Minibinder variants against a Streptomyces GNAT acetyltransferase

A phenylalanine in a loop is the most distinctive residue of this site on a GNAT family acetyltransferase from Streptomyces. The site also offers several other aromatic side chains and a group of arginines.

Target sequence: MGHVAVRPAVESEAPSVSRVMADSLRNGYLPLLGKAEVERLVGRYCSLSRIRTEIGAPGSGPGWLGWLVAADPDGDVLGAAAGGVAEAGAGEVYCLCVTADRRREGIGSALLEAMSEQQRDAGARRQLISLHSPRDPLLPFLNRHGFRPSEEKFGGMRYARPL

Starting minibinder, 93 residues: MSVEEKIKEYIKKFKELSEKFKKGPKEEARKLLNEVMDFMRKSLKYVKENGSEEEFKKLKEIFDKETEELFDIFVSLGFPVVMDQKREWAEFL

The two are predicted to dock like this:
């Protein structure tokens, strides 16, 4: 992993978070979803204005903990994560992405651990993520970090681990 | 009931749930949006399994267009859209 720091995102990093998310969708989900669907999702979730709002308002909605970035010493954003604590007191992982050329260097693990610390501090004792295909590219990463299938929900599988 | 009749019923119910979200209190916004998205996903799954490809694409286009306004409202209330990202992806697998 080298000299990568994990910390809350700042608003000036919204373009970088947008690019890392869009790259993650395009590079990781094209075979699963197809180009048209991937580009629709990029338009919805990687909107610069929406991400800027999300970065600027941690804690603005129930359970929202904000965006984290993984950045190198030059300030380049290499990964991003977003999470919260649901009303049931479980930590939810909404997004976890790492730039394609830096995957498997421990950046995803560092983002996950930083989010887990935020969630524990907010009272969470378990962590959840929903995957909606057994072919989701995140699944091997989740397996390595102790996530196990928990319940079928919304046409997919919720994975859980203790915090 | 035919697939065509079910599609008309699904569009009507989707619009009812969307109005409930739009008119609902801020503190229920996430719950109400989840109800819309859950209904949309179940409707699309049914039509994917029981209808034609053309029927599925038409319904999906209607739902995709309608949900953009809902997400704009959700963000304006201070909620991050990213909170529902994974749900939306699954409905077409």
């Amino acid at each position: 992993m080298g000299h990568v720091a994990v910390r809350p995102a700042v608003e000036s990093e919204a373009p970088s978070v947008s690019r890392v998310m869009a790259d993650s969708l395009r590079n990781g989900y094209l075979p699963l979803l197809g180009k048209a669907e991937v580009e629709r999702l990029v338009g919805r979730y990687c909107s610069l204005s929406r991400i800027r709002t999300e970065i600027g308002a941690p804690g603005s909605g129930p359970g929202w903990l904000g965006w984290l970035v993984a950045a190198d010493p030059d300030g380049d954003v290499l990964g991003a994560a977003a999470g919260g604590v649901a009303e049931a007191g479980a930590g939810e992982v909404y997004c976890l992405c790492v730039t394609a050329d830096r995957r498997r260097e421990g950046i995803g693990s560092a983002l996950l651990e930083a989010m887990s610390e935020q969630q524990r501090d907010a009272g969470a004792r378990r962590q959840l993520i929903s995957l909606h295909s057994p072919r989701d590219p995140l699944l091997p990463f989740l397996n390595r970090h102790g996530f196990r299938p928990s319940e079928e929900k919304f046409g997919g599988m919720r994975y859980a681990r203790p915090l | 009931m035919s697939v065509e009749e079910k599609i008309k019923e699904y569009i009507k119910k989707f619009k009812e749930l969307s109005e409930k979200f739009k008119k609902g209190p801020k503190e229920e916004a996430r719950k109400l949006l989840n109800e819309v998205m859950d209904f949309m996903r179940k409707s699309l799954k049914y039509v994917k399994e029981n209808g034609s490809e053309e029927e599925f694409k038409k319904l999906k286009e209607i739902f995709d267009k309608e949900t953009e306004e809902l997400f704009d409202i959700f963000v304006s209330l201070g909620f991050p859209v990213v909170m529902d990202q994974k749900r939306e992806w699954a409905e077409f697998l």

All structures and changes in binding here come from computation, not measurement. Each mutant is built on the running best and compared with it. Substituted residues are the binder's, and the partners they touch are the target's.

1. Valine 81 to lysine changes a helix 4 residue that rests on target Tyr45 and Arg50, its backbone hydrogen-bonded to Glu54. The mutant ranks worse than the start and cannot be placed reliably. A positive charge beside Arg50 is probably unwelcome.

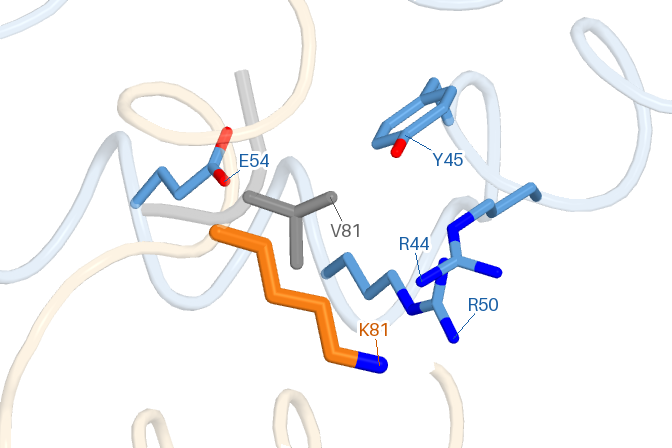
Valine 81 to lysine, with the old side chain gray, the new one orange, and target Arg44, Tyr45, Arg50 and Glu54 blue. Dashes in these pictures mark polar contacts in a single prediction; the description keeps to bonds found in a majority of the models.

2. Glutamine 85 to proline and alanine 90 to aspartate alter helix 4 where it touches target Tyr45 and His132, respectively. Predicted binding is reduced. The pose is uncertain; proline may disturb the helix, but either substitution could be responsible.

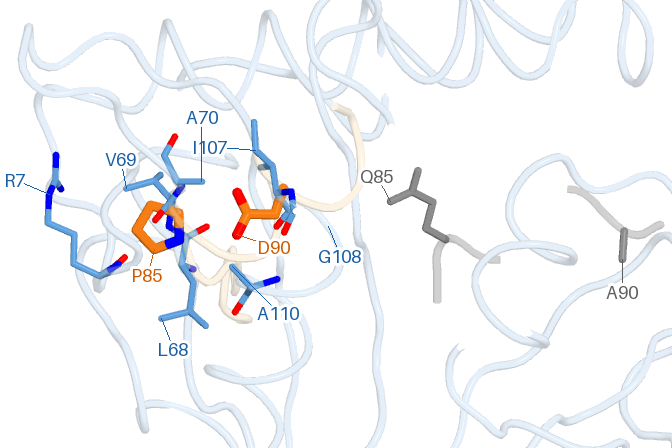
Glutamine 85 to proline and alanine 90 to aspartate, overlaid on the earlier pose, with target residues including Arg7, Leu68 and Ile107.

3. Glutamate 68 to lysine (helix 3) and glutamate 88 to arginine (helix 4) reverse two charges. Glu68 forms salt bridges with target Arg44 and Arg50, while Glu88 pairs with Arg40 and Arg44, touches Leu41 and hydrogen-bonds to Tyr45. The mutant comes out behind in the prediction. No dependable pose emerges, plausibly because the arginines repel the added positive charge.

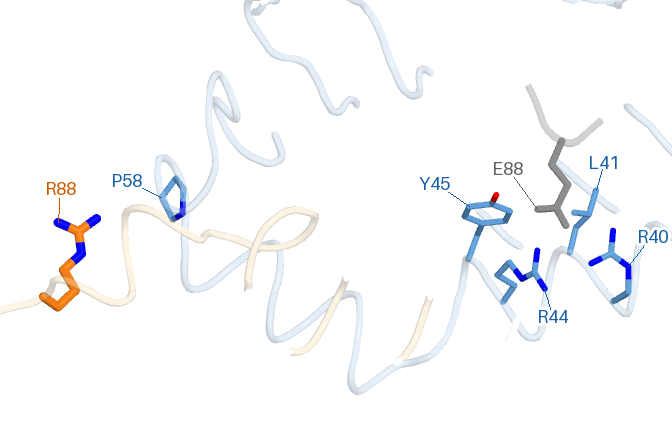
Glutamate 88 to arginine, overlaid on the earlier pose, with target Arg40, Leu41, Arg44 and Tyr45.

4. Arginine 41 to glycine removes a helix 2 side chain that lies against target Phe154 and bonds to its backbone, while glutamate 88 to alanine removes the acid facing Arg40 and Arg44. The pair ranks better and becomes the running best. Gly41 only grazes the target, and Ala88 touches Tyr45. The pose shifts, letting binder Asp38 hydrogen-bond to the Phe154 backbone. Smaller side chains may permit a better fit, though neither is tested alone.

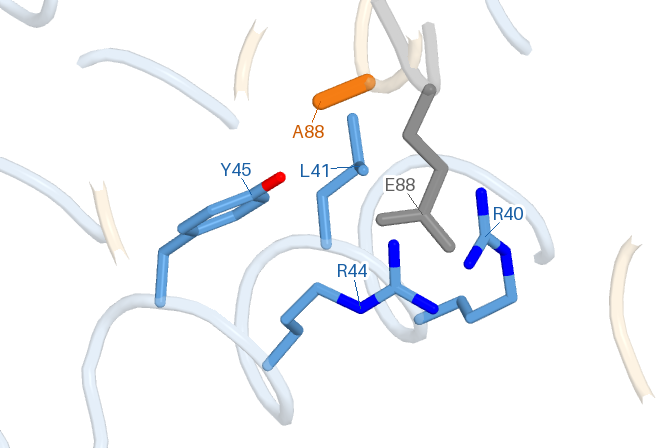
Glutamate 88 to alanine, with target Arg40, Leu41, Arg44 and Tyr45.

5. Aspartate 38 to glutamate (helix 2) comes with methionine 83 to alanine (helix 4). Asp38 contacts target Lys153 and Phe154, and Met83 lies against Trp64 and Tyr94. This mutant ranks far worse, and its pose is unresolved. The longer acid may spoil the backbone hydrogen bond, alanine may leave the aromatic rings uncovered, or both.

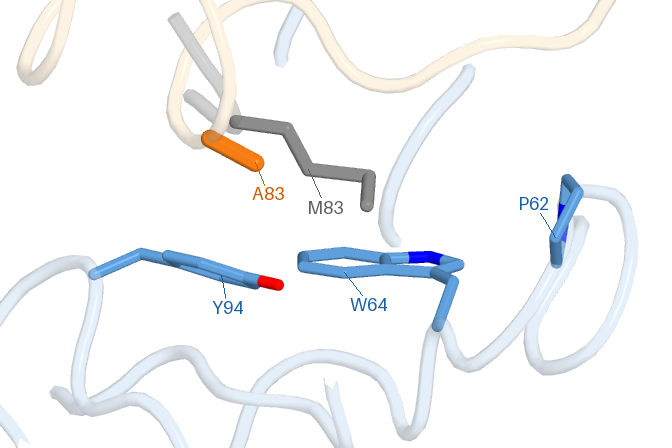
Methionine 83 to alanine, with target Pro62, Trp64 and Tyr94.

6. Asparagine 34 to aspartate adds a charge where helix 2 meets target Phe154. Predicted binding is improved, and the substitution is kept. Asp34 still touches Phe154 in a shifted pose, while binder Gln85 leaves Tyr94. These contacts do not explain the gain.

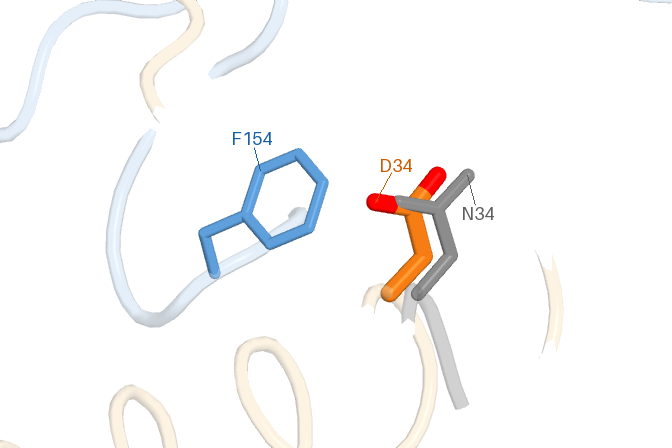
Asparagine 34 to aspartate, with target Phe154.

7. Aspartate 38 to glutamate, beside target Lys153 and Phe154, now accompanies tryptophan 89 to serine in helix 4. Trp89 sits among target Met21, Leu25, Tyr29 and Tyr45. The prediction puts this mutant far behind, with no trustworthy placement. Sharing Glu38 with mutant 5 casts suspicion on the longer acid, without isolating it.

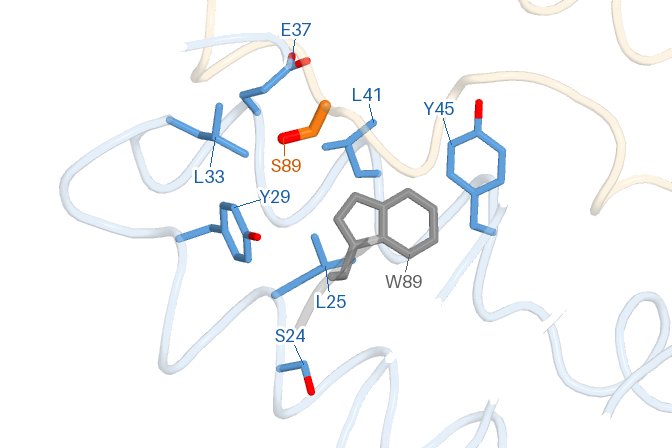
Tryptophan 89 to serine, overlaid on the earlier pose, with target residues including Leu25, Tyr29 and Tyr45.

8. Arginine 87 to tyrosine and tryptophan 89 to alanine change helix 4, where Arg87 touches target His132 and Trp89 occupies the same hydrophobic patch. The mutant comes out ahead in the prediction, and both substitutions carry forward. The binder moves: Tyr87 meets Phe154, and Ala89 makes little contact. Binder Lys45 gains a salt bridge to Glu152, and binder Ala90 a backbone-to-backbone hydrogen bond with Phe154. A closer hold on that loop may outweigh the lost tryptophan contacts, with credit belonging to the pair.

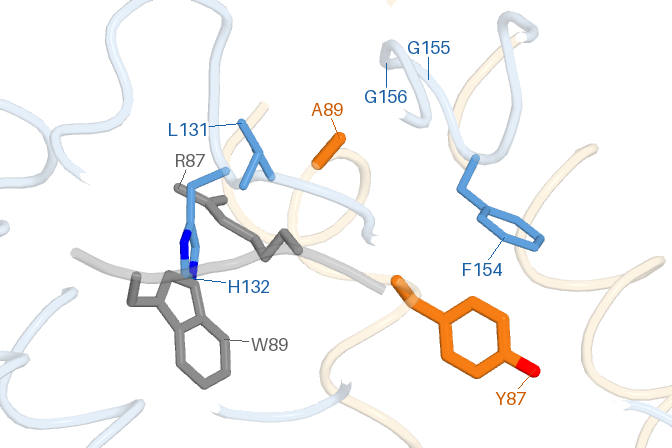
Tryptophan 89 to alanine and arginine 87 to tyrosine, with the old binder overlaid on the new pose, near target Leu131, His132 and Phe154.

9. Valine 81 to glutamate and glutamine 85 to methionine both lie in helix 4. Val81 contacts target Arg44, Tyr45, Arg50 and Glu54, and Gln85 touches Tyr45 and Tyr94. Predicted binding is essentially unchanged, so the running best stands. Glu81 forms salt bridges with both arginines, and Met85 retains only Tyr45. The cost of stripping water from the acid may cancel its benefit.

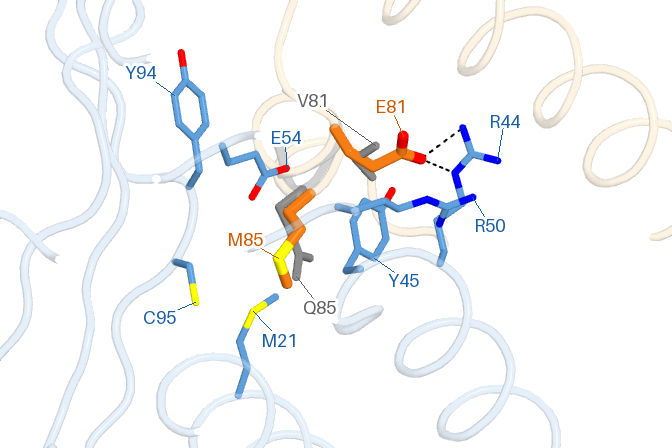
Valine 81 to glutamate and glutamine 85 to methionine, with target residues including Arg44, Tyr45, Arg50 and Tyr94.

10. Lysine 45 to tyrosine (helix 2) and lysine 86 to methionine (helix 4) replace the partners of target Glu152 and Glu92, respectively. The result ranks worse. Tyr45 finds no lasting contact, and Met86 rests on Tyr94 while keeping a backbone bond to Ser130. Losing one or both salt bridges is the likely cost, although binder Arg30 also loses hydrogen bonds.

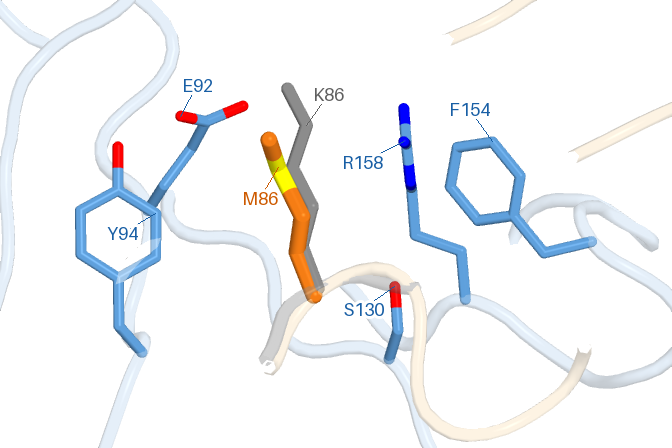
Lysine 86 to methionine, with target Glu92, Tyr94, Ser130 and Phe154.

11. Lysine 42 to arginine alters a helix 2 residue that just brushes target Gly155. The mutant ranks about level and is set aside. Arg42 is equally peripheral and carries the same charge, which probably explains the tie.

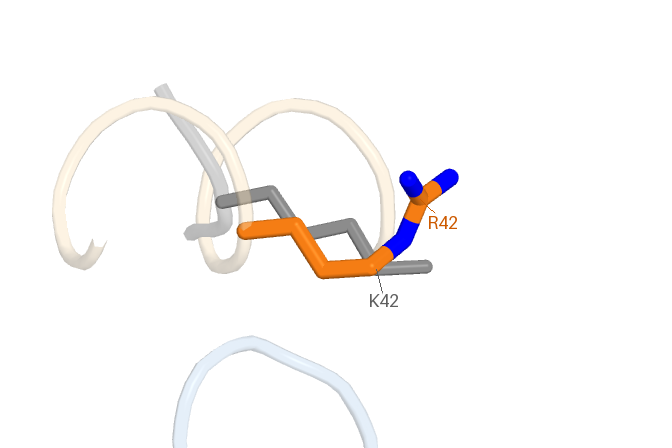
Lysine 42 to arginine, with no target residue near enough to draw.

12. Phenylalanine 92 to asparagine replaces a helix 4 ring lying against target Leu33, His132 and Ser133. Predicted binding holds about steady, and Phe92 stays. Asn92 still touches Leu33 and hydrogen-bonds to the His132 backbone, perhaps making up for the lost packing.

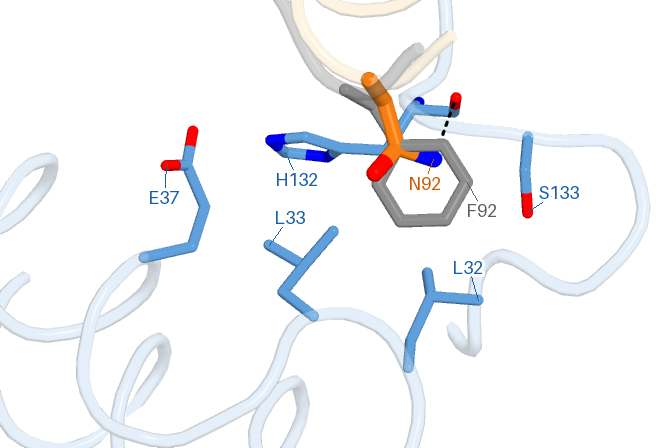
Phenylalanine 92 to asparagine, with target Leu32, Leu33, His132 and Ser133.

13. Aspartate 38 to lysine reverses the charge on the residue that touches target Lys153 and bonds to the Phe154 backbone. Predicted binding is greatly reduced. Lys38 still touches Phe154 but lacks the hydrogen bond, and binder Lys45 loses its bridge to Glu152. Together with the Glu38 mutants, this suggests that both charge and short reach matter here.

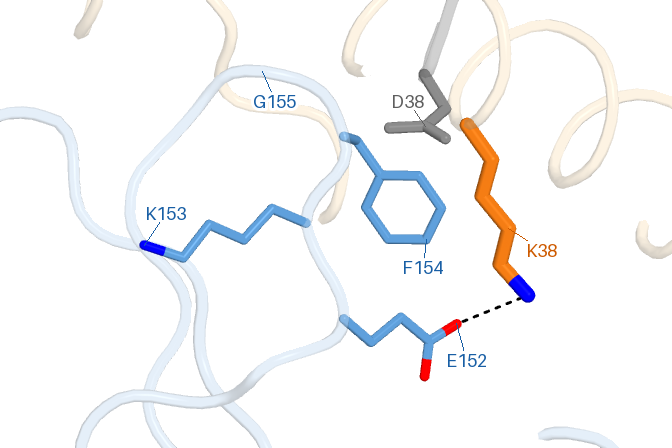
Aspartate 38 to lysine, with target Glu152, Lys153, Phe154 and Gly155.

14. Aspartate 84 to leucine replaces a helix 4 acid resting on target Tyr45. Ranking better, this mutant becomes the running best. Leu84 hardly reaches Tyr45, and binder Arg30 trades Glu92 and Tyr94 for packing against Pro62 and Glu87. The contacts give no clear explanation, though leucine's greater preference for helices may help.

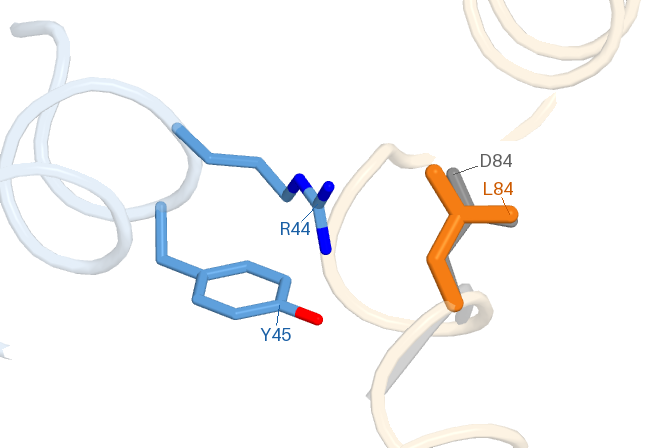
Aspartate 84 to leucine, with target Arg44 and Tyr45.

15. Arginine 30 to proline (helix 2) is paired with glutamate 91 to aspartate (helix 4). Arg30 hydrogen-bonds to the backbones of target Pro62 and Val85, and Glu91 bridges to Arg40 and Arg44. The pair comes out behind in the prediction. Pro30 has no stable partner, while Asp91 keeps only the Arg40 bridge and sits near the like-charged target Glu37. Either change could account for the drop.

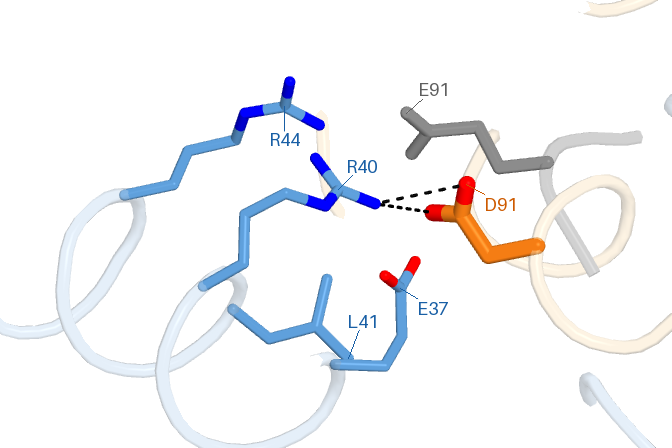
Glutamate 91 to aspartate, with target Glu37, Arg40, Leu41 and Arg44.

The overall best is mutant 14, which carries Asp34, Gly41, Leu84, Tyr87, Ala88 and Ala89. It ranks far better than the start, and its interface is predicted with confidence.

Final sequence: MSVEEKIKEYIKKFKELSEKFKKGPKEEARKLLDEVMDFMGKSLKYVKENGSEEEFKKLKEIFDKETEELFDIFVSLGFPVVMLQKYAAAEFL

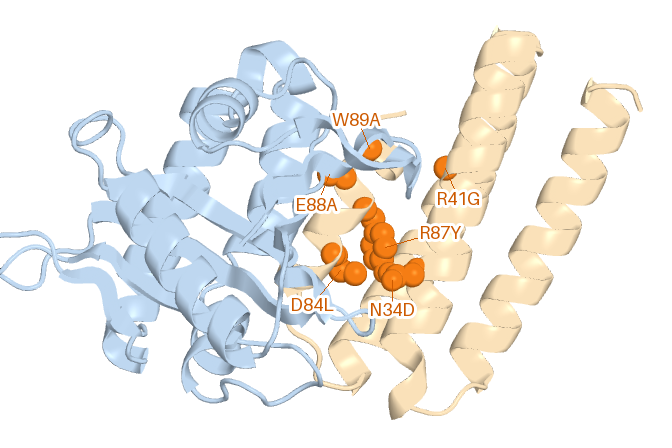
The final complex, with the target pale blue, the binder pale orange and side chains that differ from the start as orange spheres.

The predictions favor a binder that surrounds target Phe154, using short acids at binder positions 34 and 38, the backbone of Ala90, and an aromatic ring at 87 paired with a small residue at 89. Small residues at 41 and 88 are likewise favored as a pair. Hydrophobic Val82 and Met83 cover target Trp64 and Tyr94. Charges match locally: binder Glu68 and Glu91 face target Arg40 and Arg44, binder Lys45 and Lys86 face Glu152 and Glu92, and binder Arg30 reaches the target backbone. Binder positions 42 and 92 tolerate the alternatives tried.

The predictions disfavor lysine at binder position 81 and especially at 38. On the less certain evidence of paired substitutions, they also argue against lengthening Asp38, trimming Met83 or Glu91, making 68 and 88 positive, removing the salt-bridging lysines, and putting proline at helical positions 30 or 85.